Engineer: How does a small protein grip a helix whose greasy side chains are interspersed with lysines and threonines? The target is the polyhydroxyalkanoate synthesis regulator phasin from Acetoanaerobium.

The target sequence: MSFMDKMAQTLNKVGEKTSEVANTTKTKMDIAKVKSNVDEKYKLLGELVYTALKENKTVDEQVQAYINEIDILKAEIANLESQLGE

The starting minibinder, 91 residues long: DREEEFREILLALVYEKLDDDEIEDIRDMFEEIFENYPPEKIAEDFKEFFRGASSDQRFEILAIVAIAIERLPEKYKDKIRRIFRLLLALQ

Predicted complex (target, then binder):
């Protein structure tokens, strides 16, 4: 049995059990990307608040804007997670 | 590192679906390949097989290569990691 024949047989065997791997992997990578974006927004919010408090300034509108952005990203995560059947 | 994160996701998914006997068969196939074929032929054949595969099959090929990275003896791990990176670059 050639190397290519062995690989093809293995791929067929794996493919029967892992037919959803491509779509599930893509969705999980999308979730990871959106979670990274949430982390970045938390970082920016923290920097904004830190700087504002050091300068005795209020930034209420800018804080609310970051909160709104974070809420949108969190809703996207929930939607993507529902696509995984959970 | 995106490569490592991608490989971890692939492994988690395939380990959920494959049993120990199937994982052992994959390991044994790769050991036989690396023991019996020159490295340049292995890399060339994987590239050709991957290029001919559908998008879904490419994920399945990457998954079995990821299993090999985890399960092969240390002497083959650098070679199989290089194959994984090569195939991922073709993605």

Analyst: It has to cover the nonpolar surface while accommodating the polar groups. All the structures and binding outcomes here are computed predictions rather than measurements.

Engineer: The starting design is our running best, and each mutant builds on whichever holds that place. How's binding affected by tyrosine in place of Ile9 and lysine in place of Phe59?

Analyst: Negatively, in the prediction. The binder's Ile9 lies against target Thr25, Lys28 and Met29, and its Phe59 against target Ala22, Thr25 and Lys26. The mutant has no reliable placement. Crowding at 9 or a positive charge beside target Lys26 could be responsible.

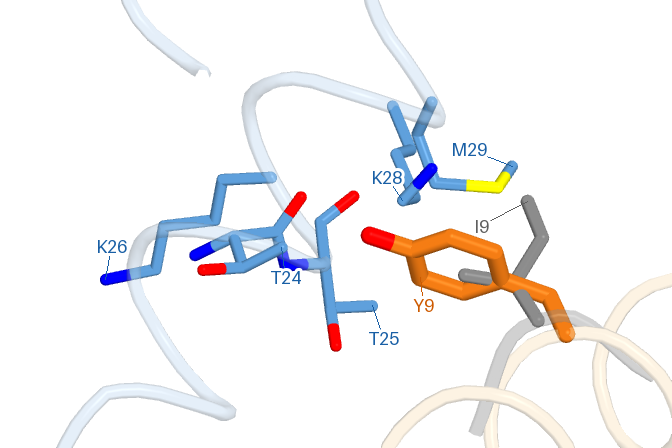
Tyrosine in place of Ile9, overlaid on the earlier pose near target Thr25, Lys28 and Met29, with the old side chain gray, the new orange and target residues blue. Dashes in these pictures mark polar contacts in a single prediction; the description keeps to bonds found in a majority of the models.

Engineer: If the binder carried glutamine in place of Lys75, would binding get stronger?

Analyst: No, predicted binding would stay about the same. Neither side chain at this fifth-helix position keeps contact with the target. Lys75 stays.

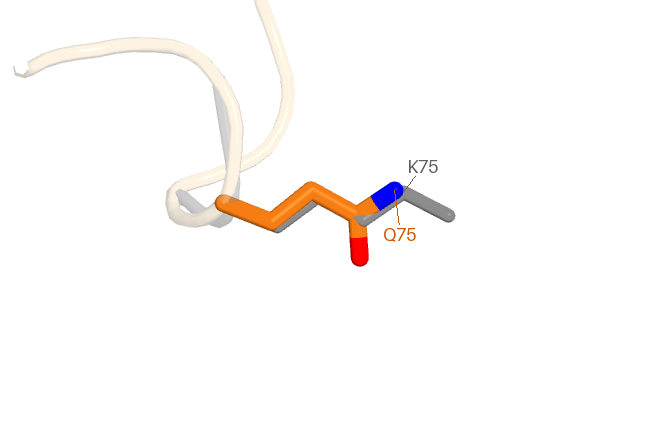
Glutamine in place of Lys75, with no target residue close enough to draw.

Engineer: What happens if we go with phenylalanine in place of Asp45, tyrosine in place of Phe59 and threonine in place of Glu60?

Analyst: Predicted binding improves, making this the running best. Phe45 keeps aspartate's contact with target Phe3 and adds Met4. Tyr59 retains the old ring's partners. Where Glu60 only grazes the target, Thr60 rests on its Leu11 and Val14. Removing charges from greasy surfaces plausibly helps, though no single replacement can be credited.

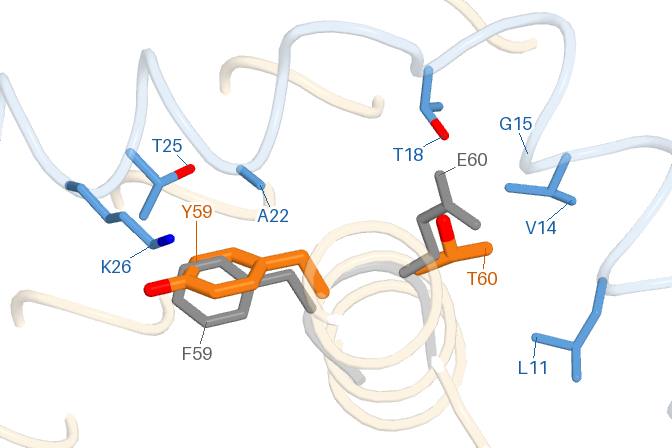
Tyrosine in place of Phe59 and threonine in place of Glu60, with target Leu11, Val14, Ala22, Thr25 and Lys26.

Engineer: How's binding affected by tyrosine in place of Ile26 and isoleucine in place of Ser55?

Analyst: Very negatively, as modelled, with no dependable pose. In the running best, Ile26 touches target Thr10 and Ser55 hydrogen-bonds to target Lys26. Isoleucine's side chain cannot make that bond, and tyrosine may be too bulky.

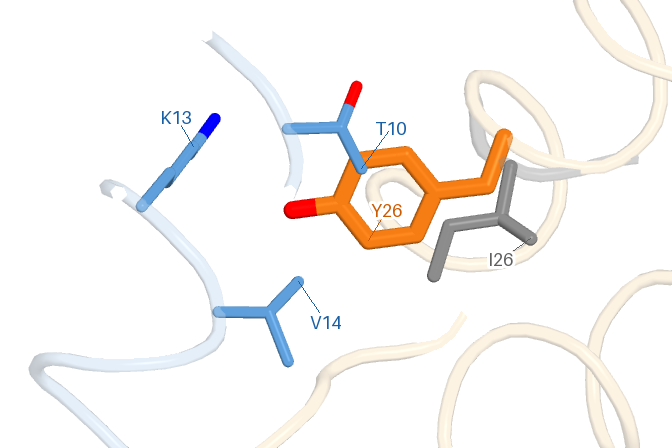
Tyrosine in place of Ile26, overlaid on the earlier pose near target Thr10, Lys13 and Val14.

Engineer: Would tryptophan in place of Phe6 and isoleucine in place of Gln57 strengthen binding?

Analyst: No, it is predicted to weaken instead. The binder's Phe6 covers target Thr25 and Met29, while its Gln57 just brushes target Leu11. The larger ring may fit poorly, but the mutant's position is too uncertain to tell.

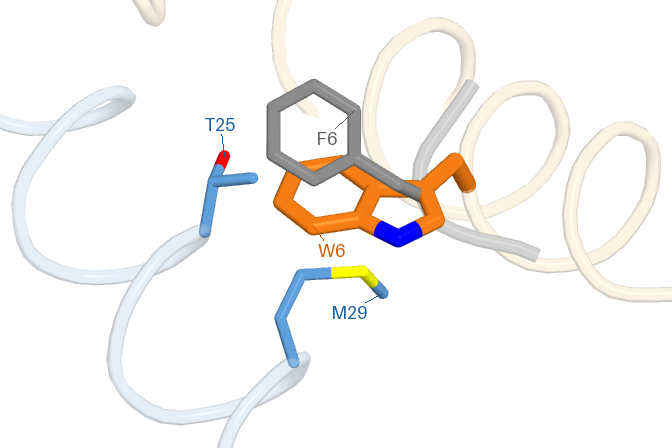
Tryptophan in place of Phe6, with target Thr25 and Met29.

Engineer: What happens with methionine in place of Phe49?

Analyst: Nothing really; computed binding is roughly unchanged. Methionine keeps the ring's contacts with target Met7 and Leu11 but loses Met4. A flexible nonpolar chain apparently serves here too, though Phe49 stays.

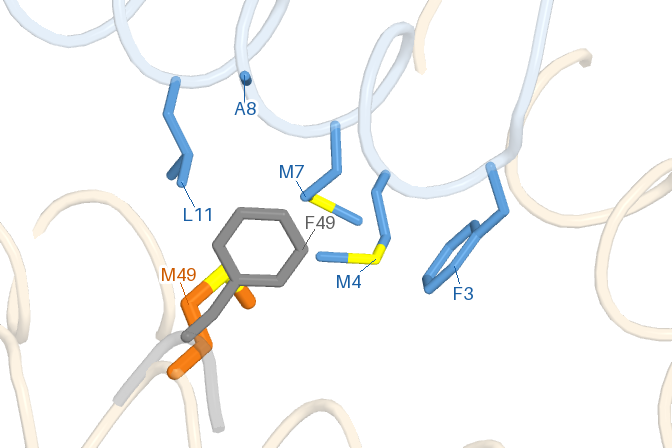
Methionine in place of Phe49, with target Met4, Met7 and Leu11.

Engineer: How's binding affected by glutamine in place of Asp19 and histidine in place of Tyr59?

Analyst: Negatively, by prediction, and the docking becomes uncertain. The binder's loop residue Asp19 only skims target Lys17, whereas its Tyr59 lies on target Ala22, Thr25 and Lys26. Histidine's smaller, more polar ring may cover them less well, though the lost charge could also matter.

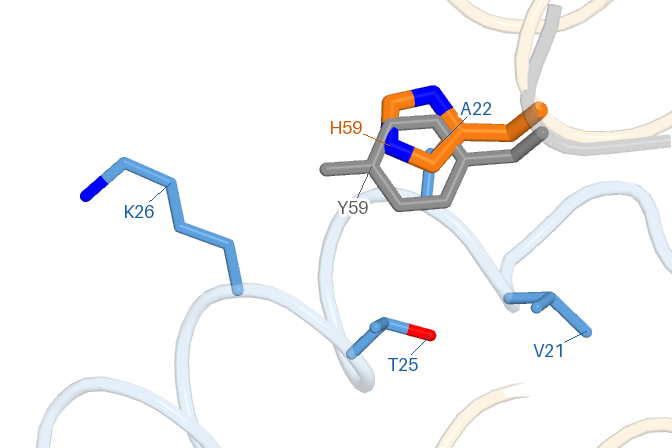
Histidine in place of Tyr59, with target Ala22, Thr25 and Lys26.

Engineer: If the binder carried alanine in place of Ile9 and leucine in place of Phe46, would it bind more strongly?

Analyst: No, modelled binding would weaken, with no clear pose. Ile9 meets target Thr25, Lys28 and Met29, and Phe46 meets target Phe3 and Met7. Both replacements shrink nonpolar side chains, perhaps leaving gaps.

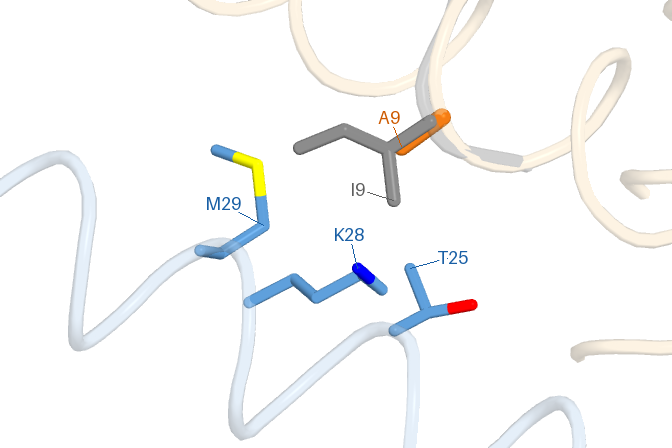
Alanine in place of Ile9, overlaid on the earlier pose near target Thr25, Lys28 and Met29.

Engineer: What if we go with arginine in place of Lys17, serine in place of Asp19 and glutamate in place of Gln57?

Analyst: Predicted binding is roughly unchanged, so none is kept. The binder's Arg17 preserves lysine's contacts with target Lys17 and Thr18 and adds Val21, consistent with one long cation standing in for another. Positions 19 and 57 give up only marginal contacts.

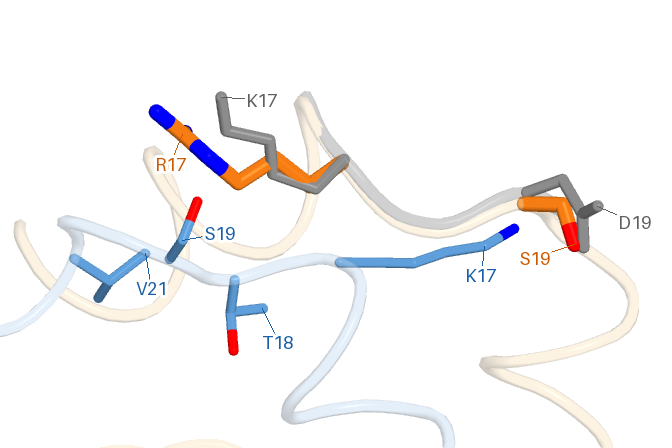
Arginine in place of Lys17 and serine in place of Asp19, with target Lys17, Thr18 and Val21.

Engineer: How's binding affected by tyrosine in place of Glu48?

Analyst: Very negatively, the prediction says, with no convincing complex. The binder's Glu48 hardly reaches target Met4, so the contacts don't explain this.

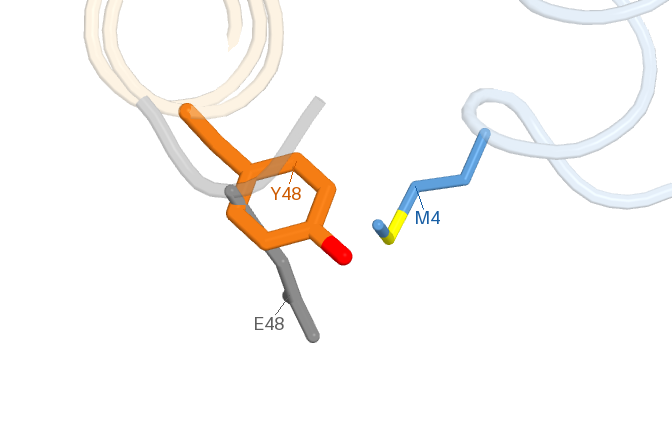
Tyrosine in place of Glu48, with target Met4.

Engineer: Would glutamate in place of Tyr37 and glutamate in place of Asp56 make binding stronger?

Analyst: No, it is expected to weaken sharply, and the pose is unresolved. Tyr37 only grazes target Phe3, as Asp56 does target Ala22. Such light contacts leave the loss unexplained.

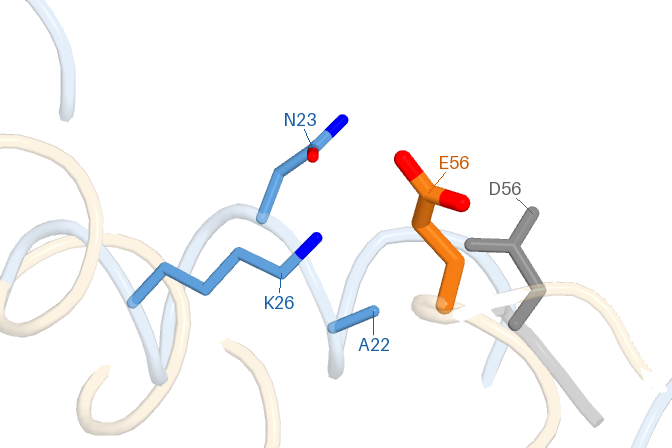
Glutamate in place of Asp56, overlaid on the earlier pose near target Ala22, Asn23 and Lys26.

Engineer: What happens with lysine in place of Ile64?

Analyst: Predicted binding gets much weaker, with no trustworthy placement. Ile64, on the binder's fourth helix, nestles against target Thr10, Leu11 and Val14. Lysine would probably bury a charge there without a partner.

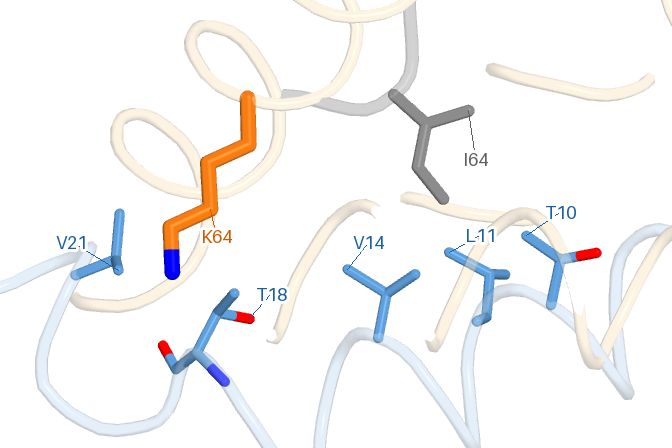
Lysine in place of Ile64, overlaid on the earlier pose near target Thr10, Leu11 and Val14.

Engineer: How's binding affected by aspartate in place of Lys17?

Analyst: Very negatively, as computed, and no firm pose emerges. The binder's lysine lies along target Lys17 and Thr18, so an opposite charge might look attractive. But aspartate is short and arginine is tolerated, suggesting that length, positive charge or both matter here.

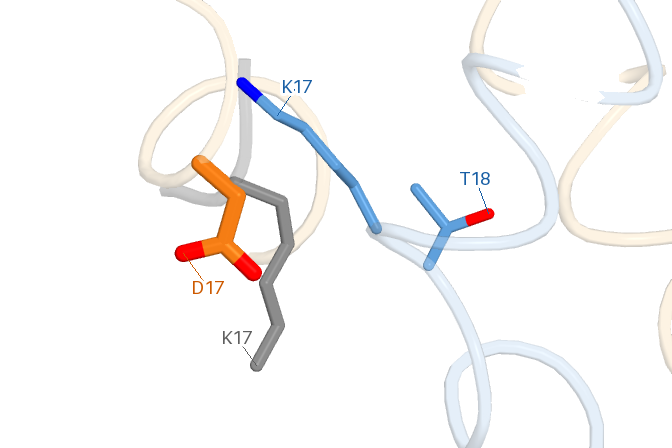
Aspartate in place of Lys17, overlaid on the earlier pose near target Lys17 and Thr18.

Engineer: If the binder carried glutamate in place of Leu13, would binding get stronger?

Analyst: Yes, it is predicted to, and this becomes the running best. Leucine, on the first helix, touches target Val21, Thr24, Thr25 and Lys28. Glutamate keeps all but Thr25 and forms a salt bridge with that lysine. Its carbon stem apparently preserves packing while its tip pairs with the charge.

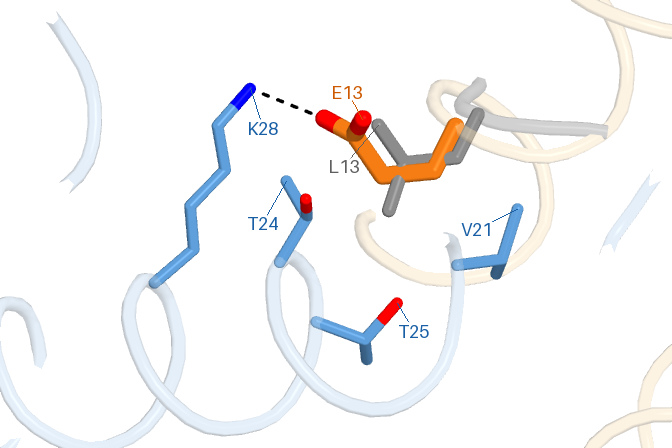
Glutamate in place of Leu13, with target Val21, Thr24, Thr25 and Lys28.

Engineer: What happens if we go with tyrosine in place of Met29 and glutamine in place of Tyr59?

Analyst: Modelled binding drops steeply, leaving no credible pose. The binder's Met29 fits against target Lys6, Met7 and Thr10, where a rigid ring may not. Glutamine also removes the ring covering target Ala22, Thr25 and Lys26. Either could be costly.

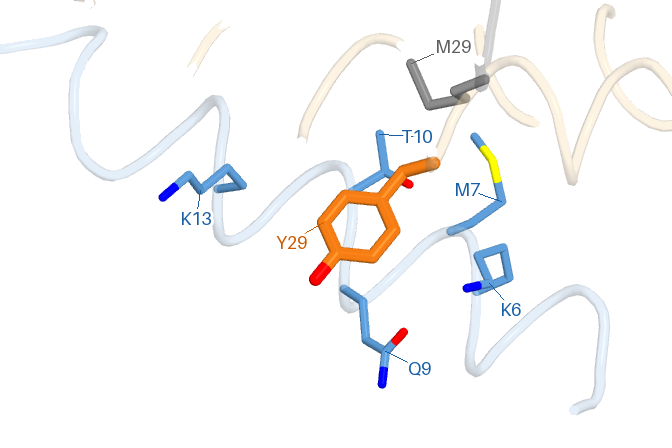
Tyrosine in place of Met29, with target Lys6, Met7 and Thr10.

Engineer: How's binding affected by tyrosine in place of Val14 and methionine in place of Phe46?

Analyst: Positively, in the prediction, and both carry forward. Tyr14 keeps valine's contacts with target Thr18 and Val21 and extends to Thr25, which binder Phe6, Ile9 and Leu10 release. Position 46 switches from target Met7 to Phe3, and the binder's first helix gains contacts with target Ala32 and Ser36. The gain may reflect this overall resettling.

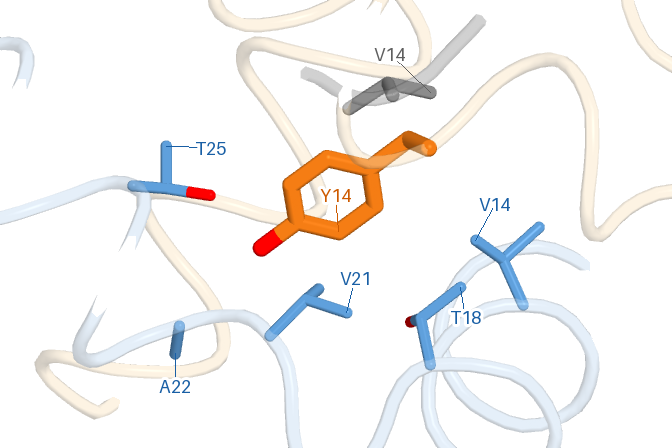
Tyrosine in place of Val14, with target Thr18, Val21 and Thr25.

Engineer: Would arginine in place of Glu32 and glutamate in place of Gln57 strengthen binding?

Analyst: No, predicted binding would stay about the same, and neither is kept. Arg32 loses the salt bridge to target Lys6, while position 57 touches target Leu11 either way. That bridge seems dispensable, at least in this pairing.

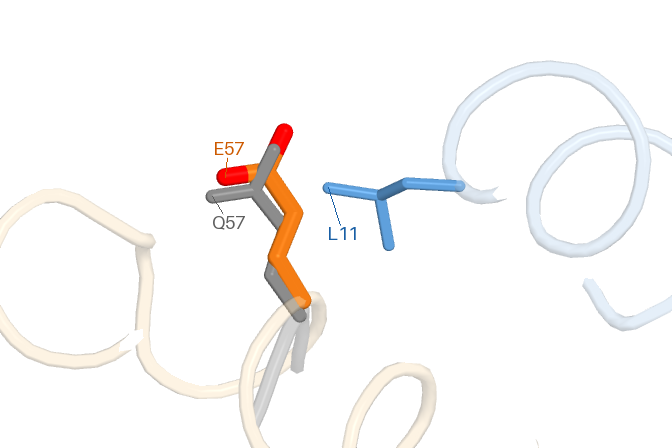
Glutamate in place of Gln57, with target Leu11.

Engineer: What happens with leucine in place of Arg2?

Analyst: Computed binding improves, giving a new running best. Arginine touches target Ser36 and forms a salt bridge with target Asp39. Leucine gives up the bridge but lies against target Ala32, Lys33 and Ser36. Nonpolar packing, including along the lysine's stem, seems worth more than an ion pair at this edge.

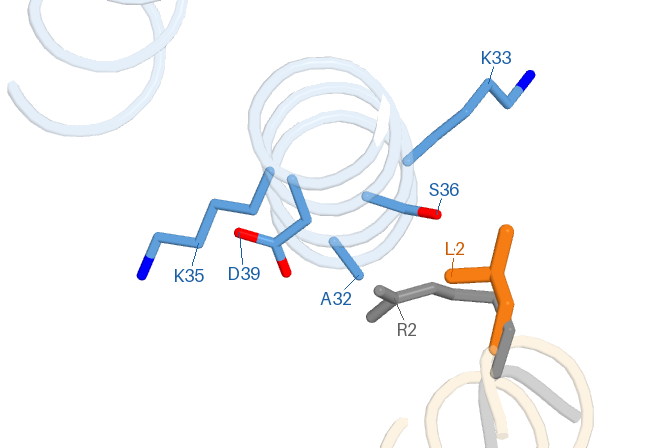
Leucine in place of Arg2, with target Ala32, Lys33, Ser36 and Asp39.

Engineer: How's binding affected by alanine in place of Leu10, glutamine in place of Lys17 and lysine in place of Ala43?

Analyst: Very negatively, as predicted. Ala10 scarcely reaches target Met29, which leucine packs against. Gln17 still touches target Thr18 and Val21, and position 43 has no stable contact either way. Binder Asp56 and Tyr59 also leave target Ala22. Lost packing or the lost charge at 17 could contribute.

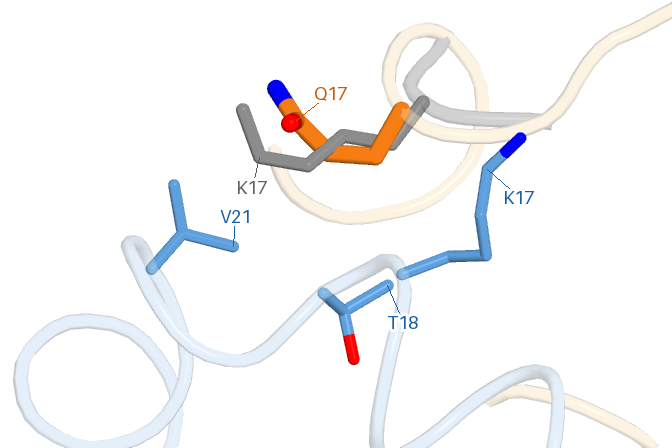
Glutamine in place of Lys17, with target Lys17, Thr18 and Val21.

Engineer: Which design comes out best overall?

Analyst: The one carrying Leu2, Glu13, Tyr14, Phe45, Met46, Tyr59 and Thr60. It has a confidently modelled interface and is predicted to bind far better than the start.

Its sequence: DLEEEFREILLAEYYEKLDDDEIEDIRDMFEEIFENYPPEKIAEFMKEFFRGASSDQRYTILAIVAIAIERLPEKYKDKIRRIFRLLLALQ

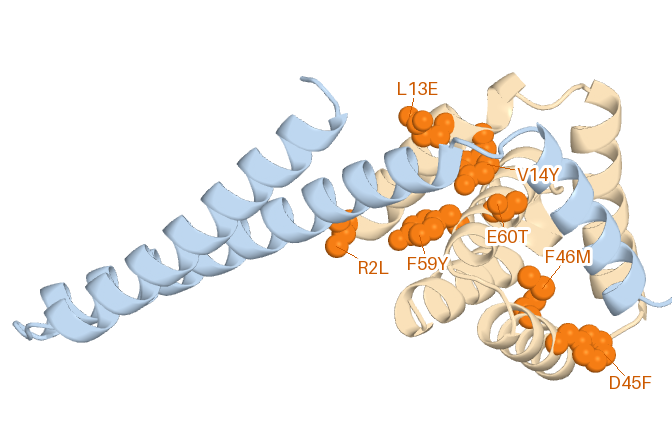
The final complex, with the target pale blue, the binder pale orange and side chains that differ from the start as orange spheres.

Engineer: So what does this target want from a binder?

Analyst: The predictions favor continuous, mostly nonpolar cover along its helix. Binder Met29, Ile33, Phe45, Met46, Phe49, Thr60, Ile61 and Ile64 supply it over target Phe3 through Val14. Binder Tyr14 and Tyr59 lay rings across the middle, while its Leu2, Phe6, Ile9 and Leu10 cover target Lys28 through Ser36. They also favor glutamate at binder position 13, paired with target Lys28, and a long cation at binder position 17.

They disfavor lysine at binder position 64, aspartate at 17 and tyrosine at 48. With less certainty, since these replacements come in combinations, they argue against shrinking 9 or 10, putting larger rings at 6, 9, 26 or 29, and giving up phenylalanine or tyrosine at 59.